Nanobody variants against an antibiotic biosynthesis monooxygenase from Bacteroidota

Target sequence: MEKEVIVKWTIKETETAEILKLLPALAEATKKEPGNVYYAIYQSETNPHELILHERYTDAQAQEDHKNSAHYQAIVAGKIIPHLEAREVYVVKQLF

Starting nanobody, numbered sequentially along the chain like the target: QVQLVESGGGSVQAGGSLRLSCVASGDVGRIKIVGWFRQAPGKEREGVAALRTASGSTYYADSVKGRFTVSLDNAKNTVYLQMNSLKPEDTALYYCAADLFETSQLLSPEAYVYWGQGTQVTVSA

All structures and binding outcomes here are computer predictions, not measurements.

Problem 1. What happens when the starting nanobody's CDR3 takes Y to Q at position 112 and Y to V at position 114? Solution. The pair is predicted to destabilize the complex, so the start remains the current lead. Y114 lies against target A77 and I81 and hydrogen-bonds to the A77 backbone, whereas the shorter valine makes no lasting contact. Binder Q1 and R30 also lose interactions. These losses seem to outweigh the gains, which include a backbone hydrogen bond from Q112 to target K67.

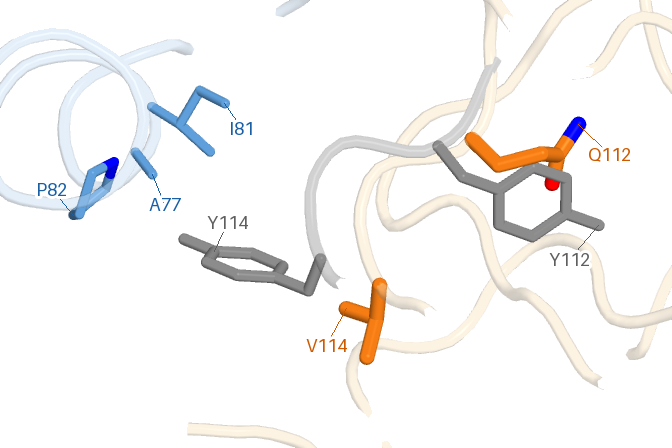
Y to V at 114 and Y to Q at 112 near target A77, I81 and P82, with old side chains gray, new ones orange and target residues blue. These views use one predicted model apiece and draw its polar contacts as dashes; a bond that most other predictions lack is treated as absent in the text.

Problem 2. How does F to Y at position 101 fare alongside Y to V at position 114? Solution. This variant is predicted to destabilize the complex greatly and is dropped. In the current lead, F101 rests along target L84, E85, A86 and R87. The variant has no reliable modelled pose, so its contacts cannot be read. Adding a polar hydroxyl to one ring while removing the other may weaken both footholds.

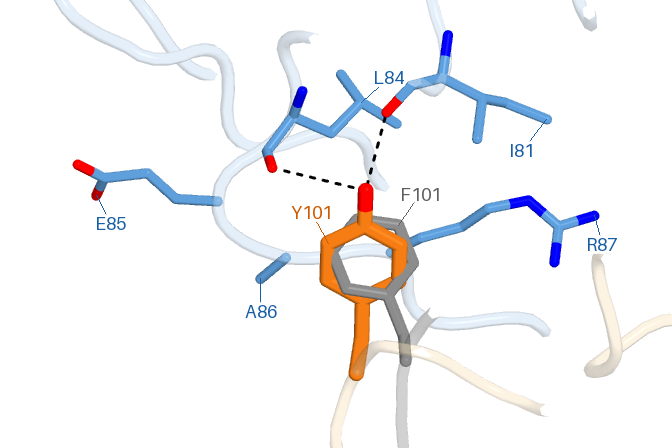
F to Y at 101, with target I81 and L84 through R87.

Problem 3. What follows from L to E at position 100 and E to L at position 110? Solution. Severe destabilization is predicted, and neither change is kept. L100 normally meets target I81, while E110 touches target V91 and hydrogen-bonds to R87 through the backbone. The variant cannot be placed with confidence. A charge beside the hydrophobic I81 is a plausible cost, but the two effects cannot be separated.

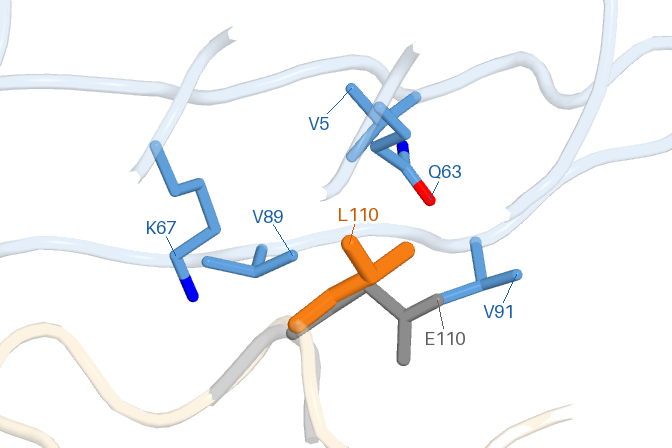
E to L at 110, with target V5, Q63, K67, V89 and V91.

Problem 4. What is the effect of R to S at position 30, in CDR1, with P to S at position 109, in CDR3? Solution. The changes are predicted to destabilize the complex and are discarded. R30 sits near the like-charged target K12, but it also leans on target P82 and hydrogen-bonds to its backbone. Serine gives up all of this. Since S109 preserves the backbone bond to target K67, the lost hold on P82 is the more visible explanation.

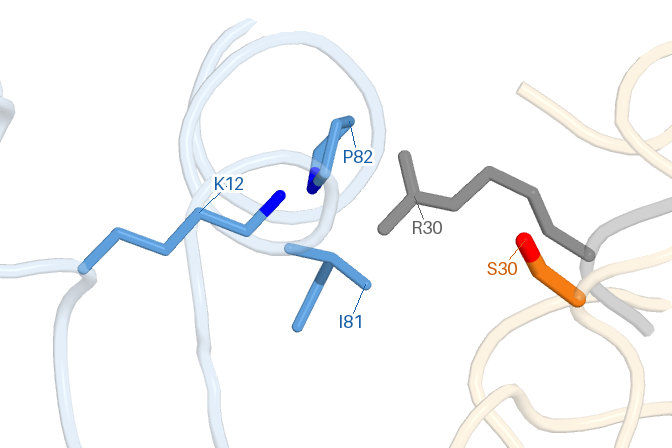
R to S at 30, with target K12, I81 and P82.

Problem 5. Does D to L at position 99 alter the prediction? Solution. Predicted stability is about the same, and the current lead stands. D99 forms a salt bridge with target R87, which leucine only grazes. Binder E110 meanwhile trades its backbone bond to R87 for one to target K67. The salt bridge appears dispensable, perhaps because pairing charges barely repays the cost of taking them out of water.

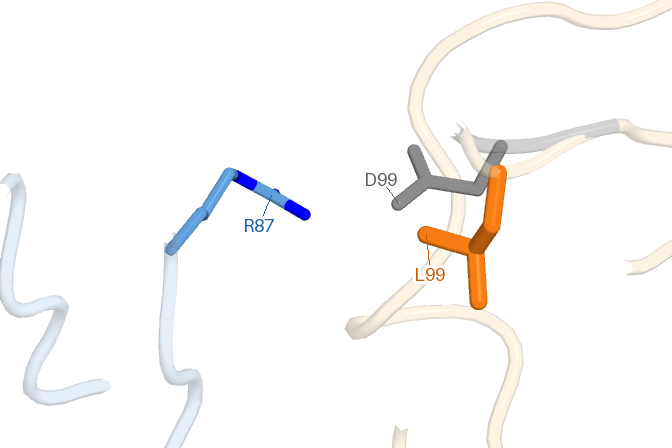
D to L at 99, with target R87.

Problem 6. How do R to K at position 30 and V to I at position 113 perform together? Solution. They are predicted to destabilize the complex, so the current lead is unchanged. Lysine keeps the charge but loses arginine's hold on target P82. V113 fits among target A77, I81 and R87, while the larger isoleucine retains only I81. Binder L100 also leaves I81, and Y114 loses its hydrogen bond, suggesting that the extra bulk shifts its neighbours.

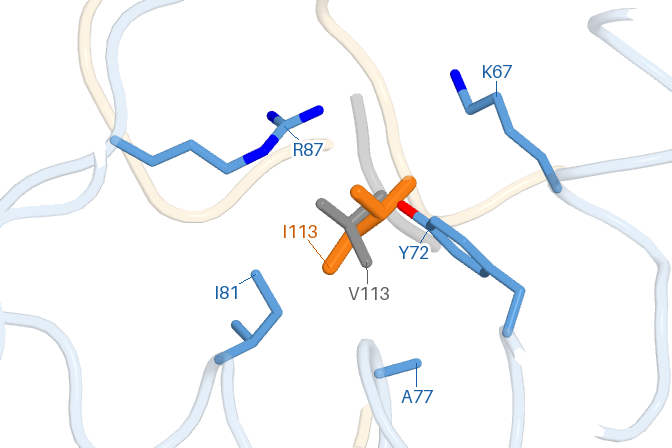
V to I at 113, with target K67, Y72, A77, I81 and R87.

Problem 7. What comes of Q to E at position 105 and S to L at position 108, both in CDR3? Solution. This variant is predicted to stabilize the complex and becomes the current lead, carrying both changes forward. Neither original residue has a lasting target contact, and E105 makes none either. L108, however, reaches V91 on a target strand. That hydrophobic pairing is a reasonable explanation, although neither change is tested alone.

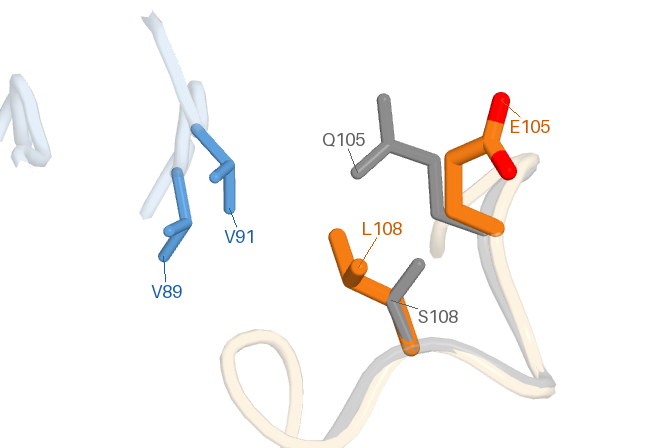
S to L at 108 and Q to E at 105, with target V89 and V91.

Problem 8. What results from L to F at position 100 with V to A at position 113? Solution. A large destabilization of the complex is predicted, and the pair is set aside. F100 still meets target I81, as leucine does. A113 keeps I81 too, but loses valine's contacts with target A77 and R87. Alanine may leave this space underfilled, and the bulkier ring at 100 may add to the cost.

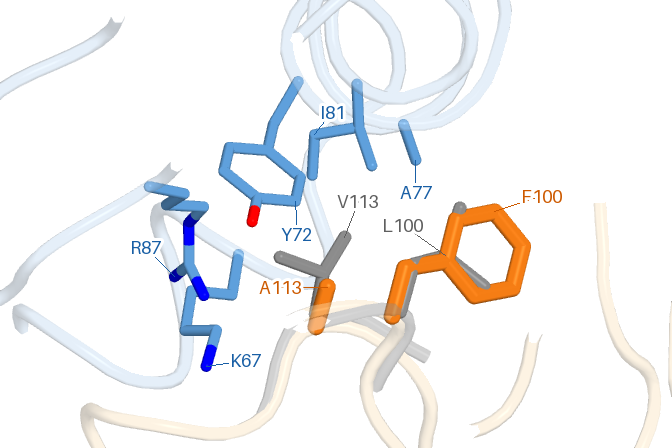
V to A at 113 and L to F at 100, with target K67, Y72, A77, I81 and R87.

Problem 9. What does A to V at position 111 do by itself? Solution. It is predicted to stabilize the complex and joins the current lead. Both residues make the same backbone hydrogen bond to target R87. Nearby, binder E110 gains target V5, loses Q63 and switches its backbone bond from R87 to K67, while L108 loosens from V91. These exchanges do not clearly explain the gain, though branched valine may steady the loop against the target strand.

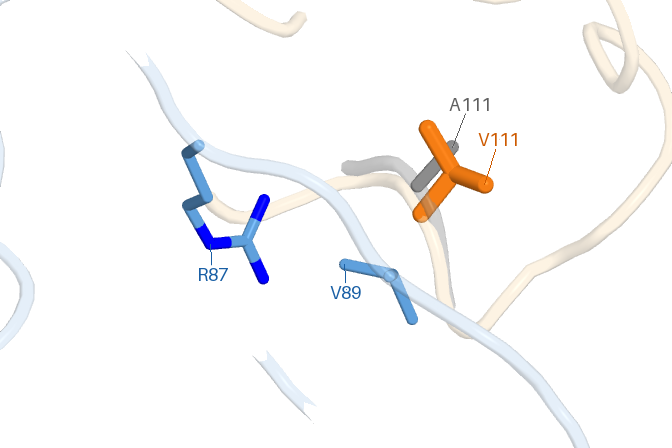
A to V at 111, with target R87 and V89.

Problem 10. How does the complex respond to T to S at position 103? Solution. Its predicted stability is essentially unchanged, and the current lead keeps threonine. Neither residue at this CDR3 position holds a contact with the target, so removing a methyl group probably costs the interface little.

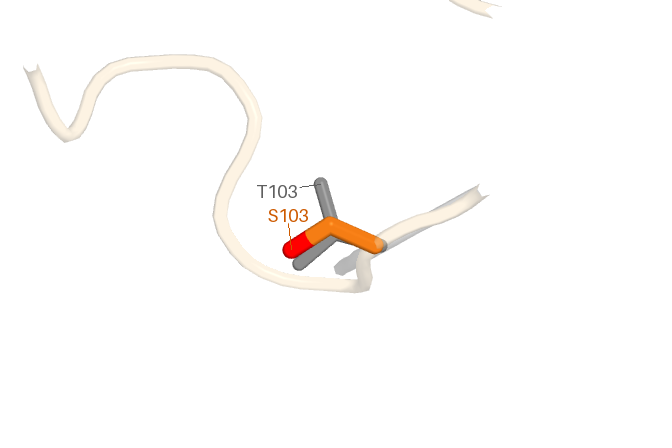
T to S at 103, with no target residue near enough to show.

Problem 11. What happens with R to S at position 30 and L to A at position 108? Solution. The combination is predicted to destabilize the complex and is not adopted. Serine again forfeits the hydrogen bond and packing at target P82, and alanine loses leucine's now faint touch on target V91. Both shorter side chains leave the target surface, which a new salt bridge from binder E110 to target K3 apparently cannot offset.

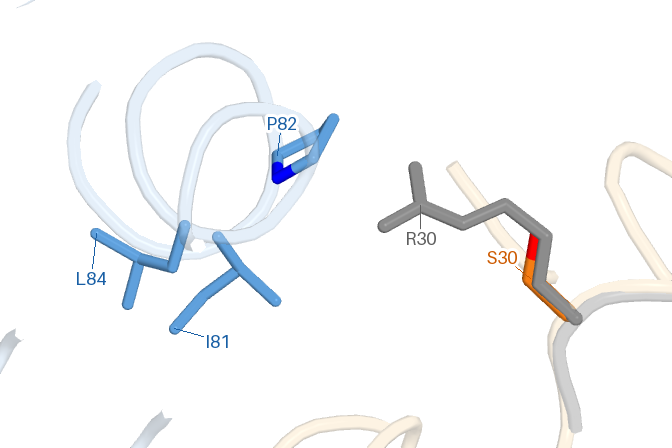
R to S at 30, with target I81, P82 and L84.

Problem 12. How does the current lead take F to M at position 101 and P to V at position 109? Solution. Destabilization is predicted, so both original residues stay. M101 covers the same target stretch, L84 through R87, and V109 keeps the backbone bond to target K67. Binder V113 even gains target Y72. The contacts do not explain the result, though replacing two rigid rings may make the loop more flexible.

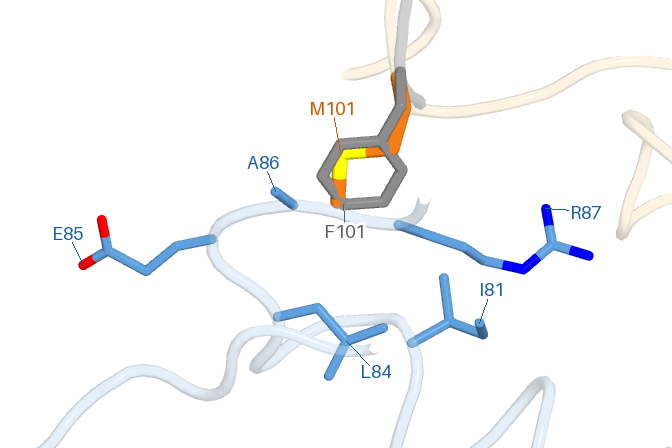
F to M at 101, with target I81 and L84 through R87.

Problem 13. What is expected from L to V at position 100 and Y to F at position 112? Solution. The variant is predicted to destabilize the complex and is dropped. F112 retains tyrosine's backbone bond to target K67, but V100 only brushes target I81, where leucine sits snugly. Binder R30 also releases target P82, and V113 loses R87. Shortening position 100 may loosen this region, although the missing hydroxyl at 112 could also matter.

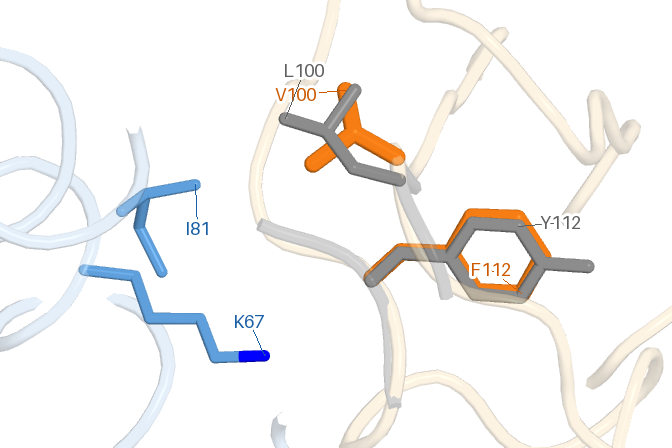
Y to F at 112 and L to V at 100, with target K67 and I81.

Problem 14. What follows from V to L at position 113 and Y to S at position 114? Solution. These changes are predicted to destabilize the complex sharply, and the current lead holds. L113 keeps target I81 and R87 but misses A77. S114 loses all of tyrosine's packing and hydrogen bonding, and binder Q1 leaves target A77 and G78. The likely cost is uncovering the target helix around A77.

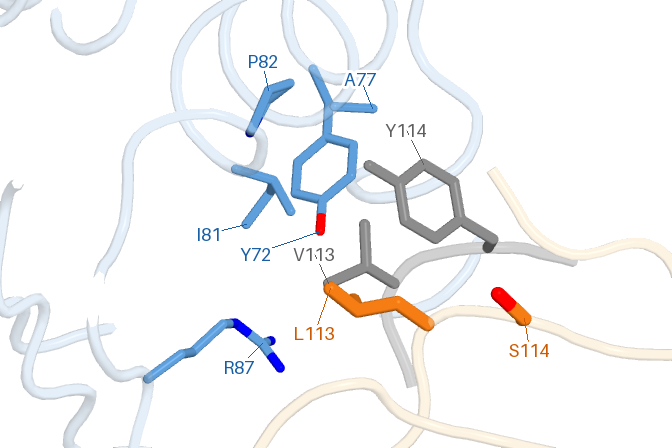
V to L at 113 and Y to S at 114, with target Y72, A77, I81, P82 and R87.

Problem 15. What is the effect of L to P at position 106? Solution. The change is predicted to be roughly neutral, and the current lead stays as it is. Neither residue engages the target in a lasting way. Proline restricts the backbone, but this part of CDR3 seems to accommodate it.

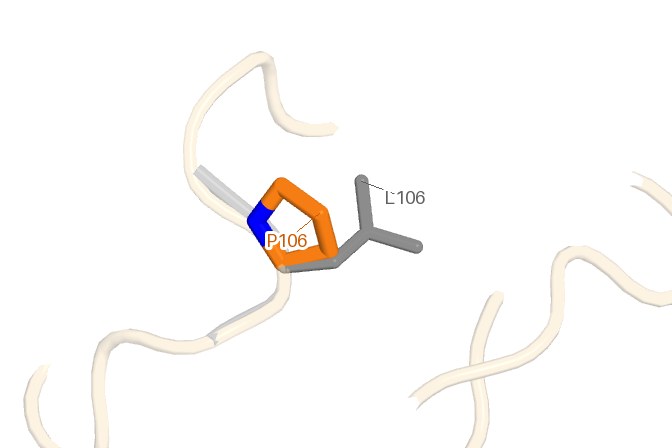
L to P at 106, with no target residue near enough to show.

Problem 16. How does D to S at position 99 fare together with L to P at position 106? Solution. The pair is predicted to stabilize the complex, and both changes enter the current lead. S99 gives up the salt bridge to target R87, and P106 makes no lasting contact. Binder F101 gains target I81 and E110 regains its backbone bond to R87, while E110 and Y112 lose theirs to K67. Since proline alone is neutral, the gain points to serine, possibly in concert with proline. A small residue at 99 may let the loop settle better.

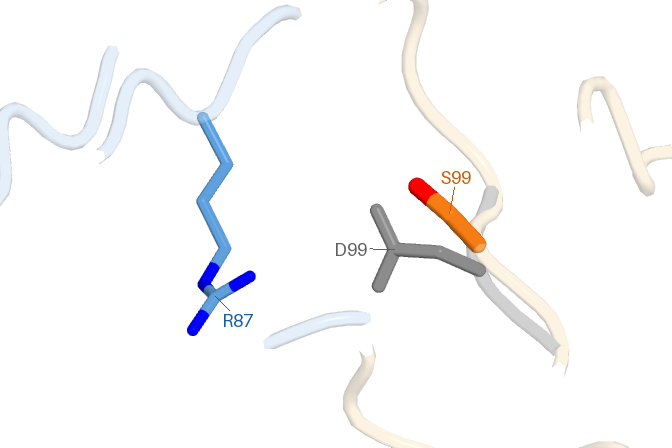
D to S at 99, with target R87.

Problem 17. What comes of F to Y at position 101 with L to F at position 108? Solution. Strong destabilization is predicted, and neither change is retained. Y101 keeps target L84 through R87 and replaces packing on I81 with hydrogen bonds to the I81 and L84 backbone. F108 meets target V91 more fully than leucine does. These contacts look favorable and do not account for the result. Both variants with Y101 fare poorly, hinting that its hydroxyl is costly to bury, but each has a second change.

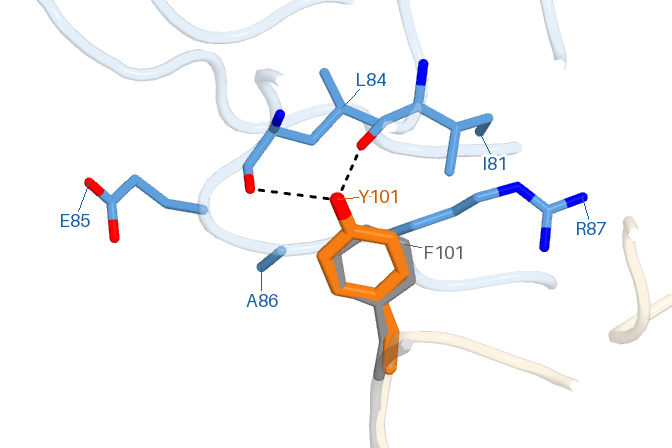
F to Y at 101, with target I81 and L84 through R87.

Problem 18. What do P to I at position 109 and Y to E at position 112 produce? Solution. They are predicted to destabilize the complex substantially and are discarded. I109 keeps the backbone bond to target K67. Y112 lightly touches target K67 and R87, whereas E112 only skims K67 and forms no salt bridge. Binder V113 loses target A77 and Y114 loses I81, suggesting that proline, tyrosine or both help shape the loop.

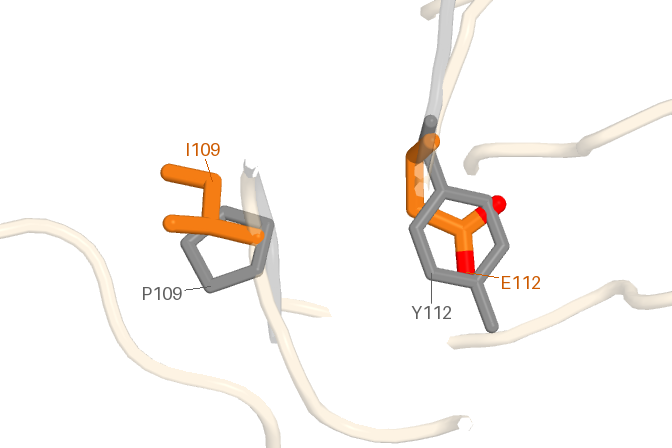
P to I at 109 and Y to E at 112, with no target residue near enough to show.

The best design overall is variant 16, which has a confidently modelled interface and is predicted to form a far more stable complex than the start. It carries D to S at position 99, Q to E at position 105, L to P at position 106, S to L at position 108 and A to V at position 111.

Final sequence: QVQLVESGGGSVQAGGSLRLSCVASGDVGRIKIVGWFRQAPGKEREGVAALRTASGSTYYADSVKGRFTVSLDNAKNTVYLQMNSLKPEDTALYYCAASLFETSEPLLPEVYVYWGQGTQVTVSA

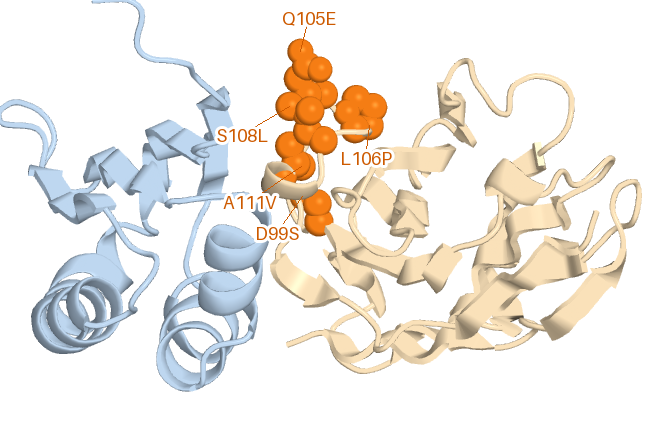
The whole final complex, with the target pale blue, the binder pale orange and side chains that differ from the start as orange spheres.

For this target, the predictions favor a CDR3 that covers A77, I81 and the stretch from L84 to R87 with well-fitted, largely nonpolar side chains. On the binder, that means leucine at 100, phenylalanine at 101, valine at 113 and tyrosine at 114. Binder positions 109 to 111 supply backbone hydrogen bonds to target K67 and R87, with proline, glutamate and valine the favored sequence. Binder R30 holds target P82, and framework E44 and R45, never varied, form salt bridges with target K3 and E64. Small, uncharged serine suits binder position 99, leucine at 108 may help near target V91, and positions 103 and 106 tolerate the changes tried.

The predictions disfavor replacing binder R30 or P109, shrinking 114, resizing 100 or 113, adding a hydroxyl at 101 and placing negative charge at 100 or 112. These cautions all come from paired changes, so the blame for any single one remains an inference.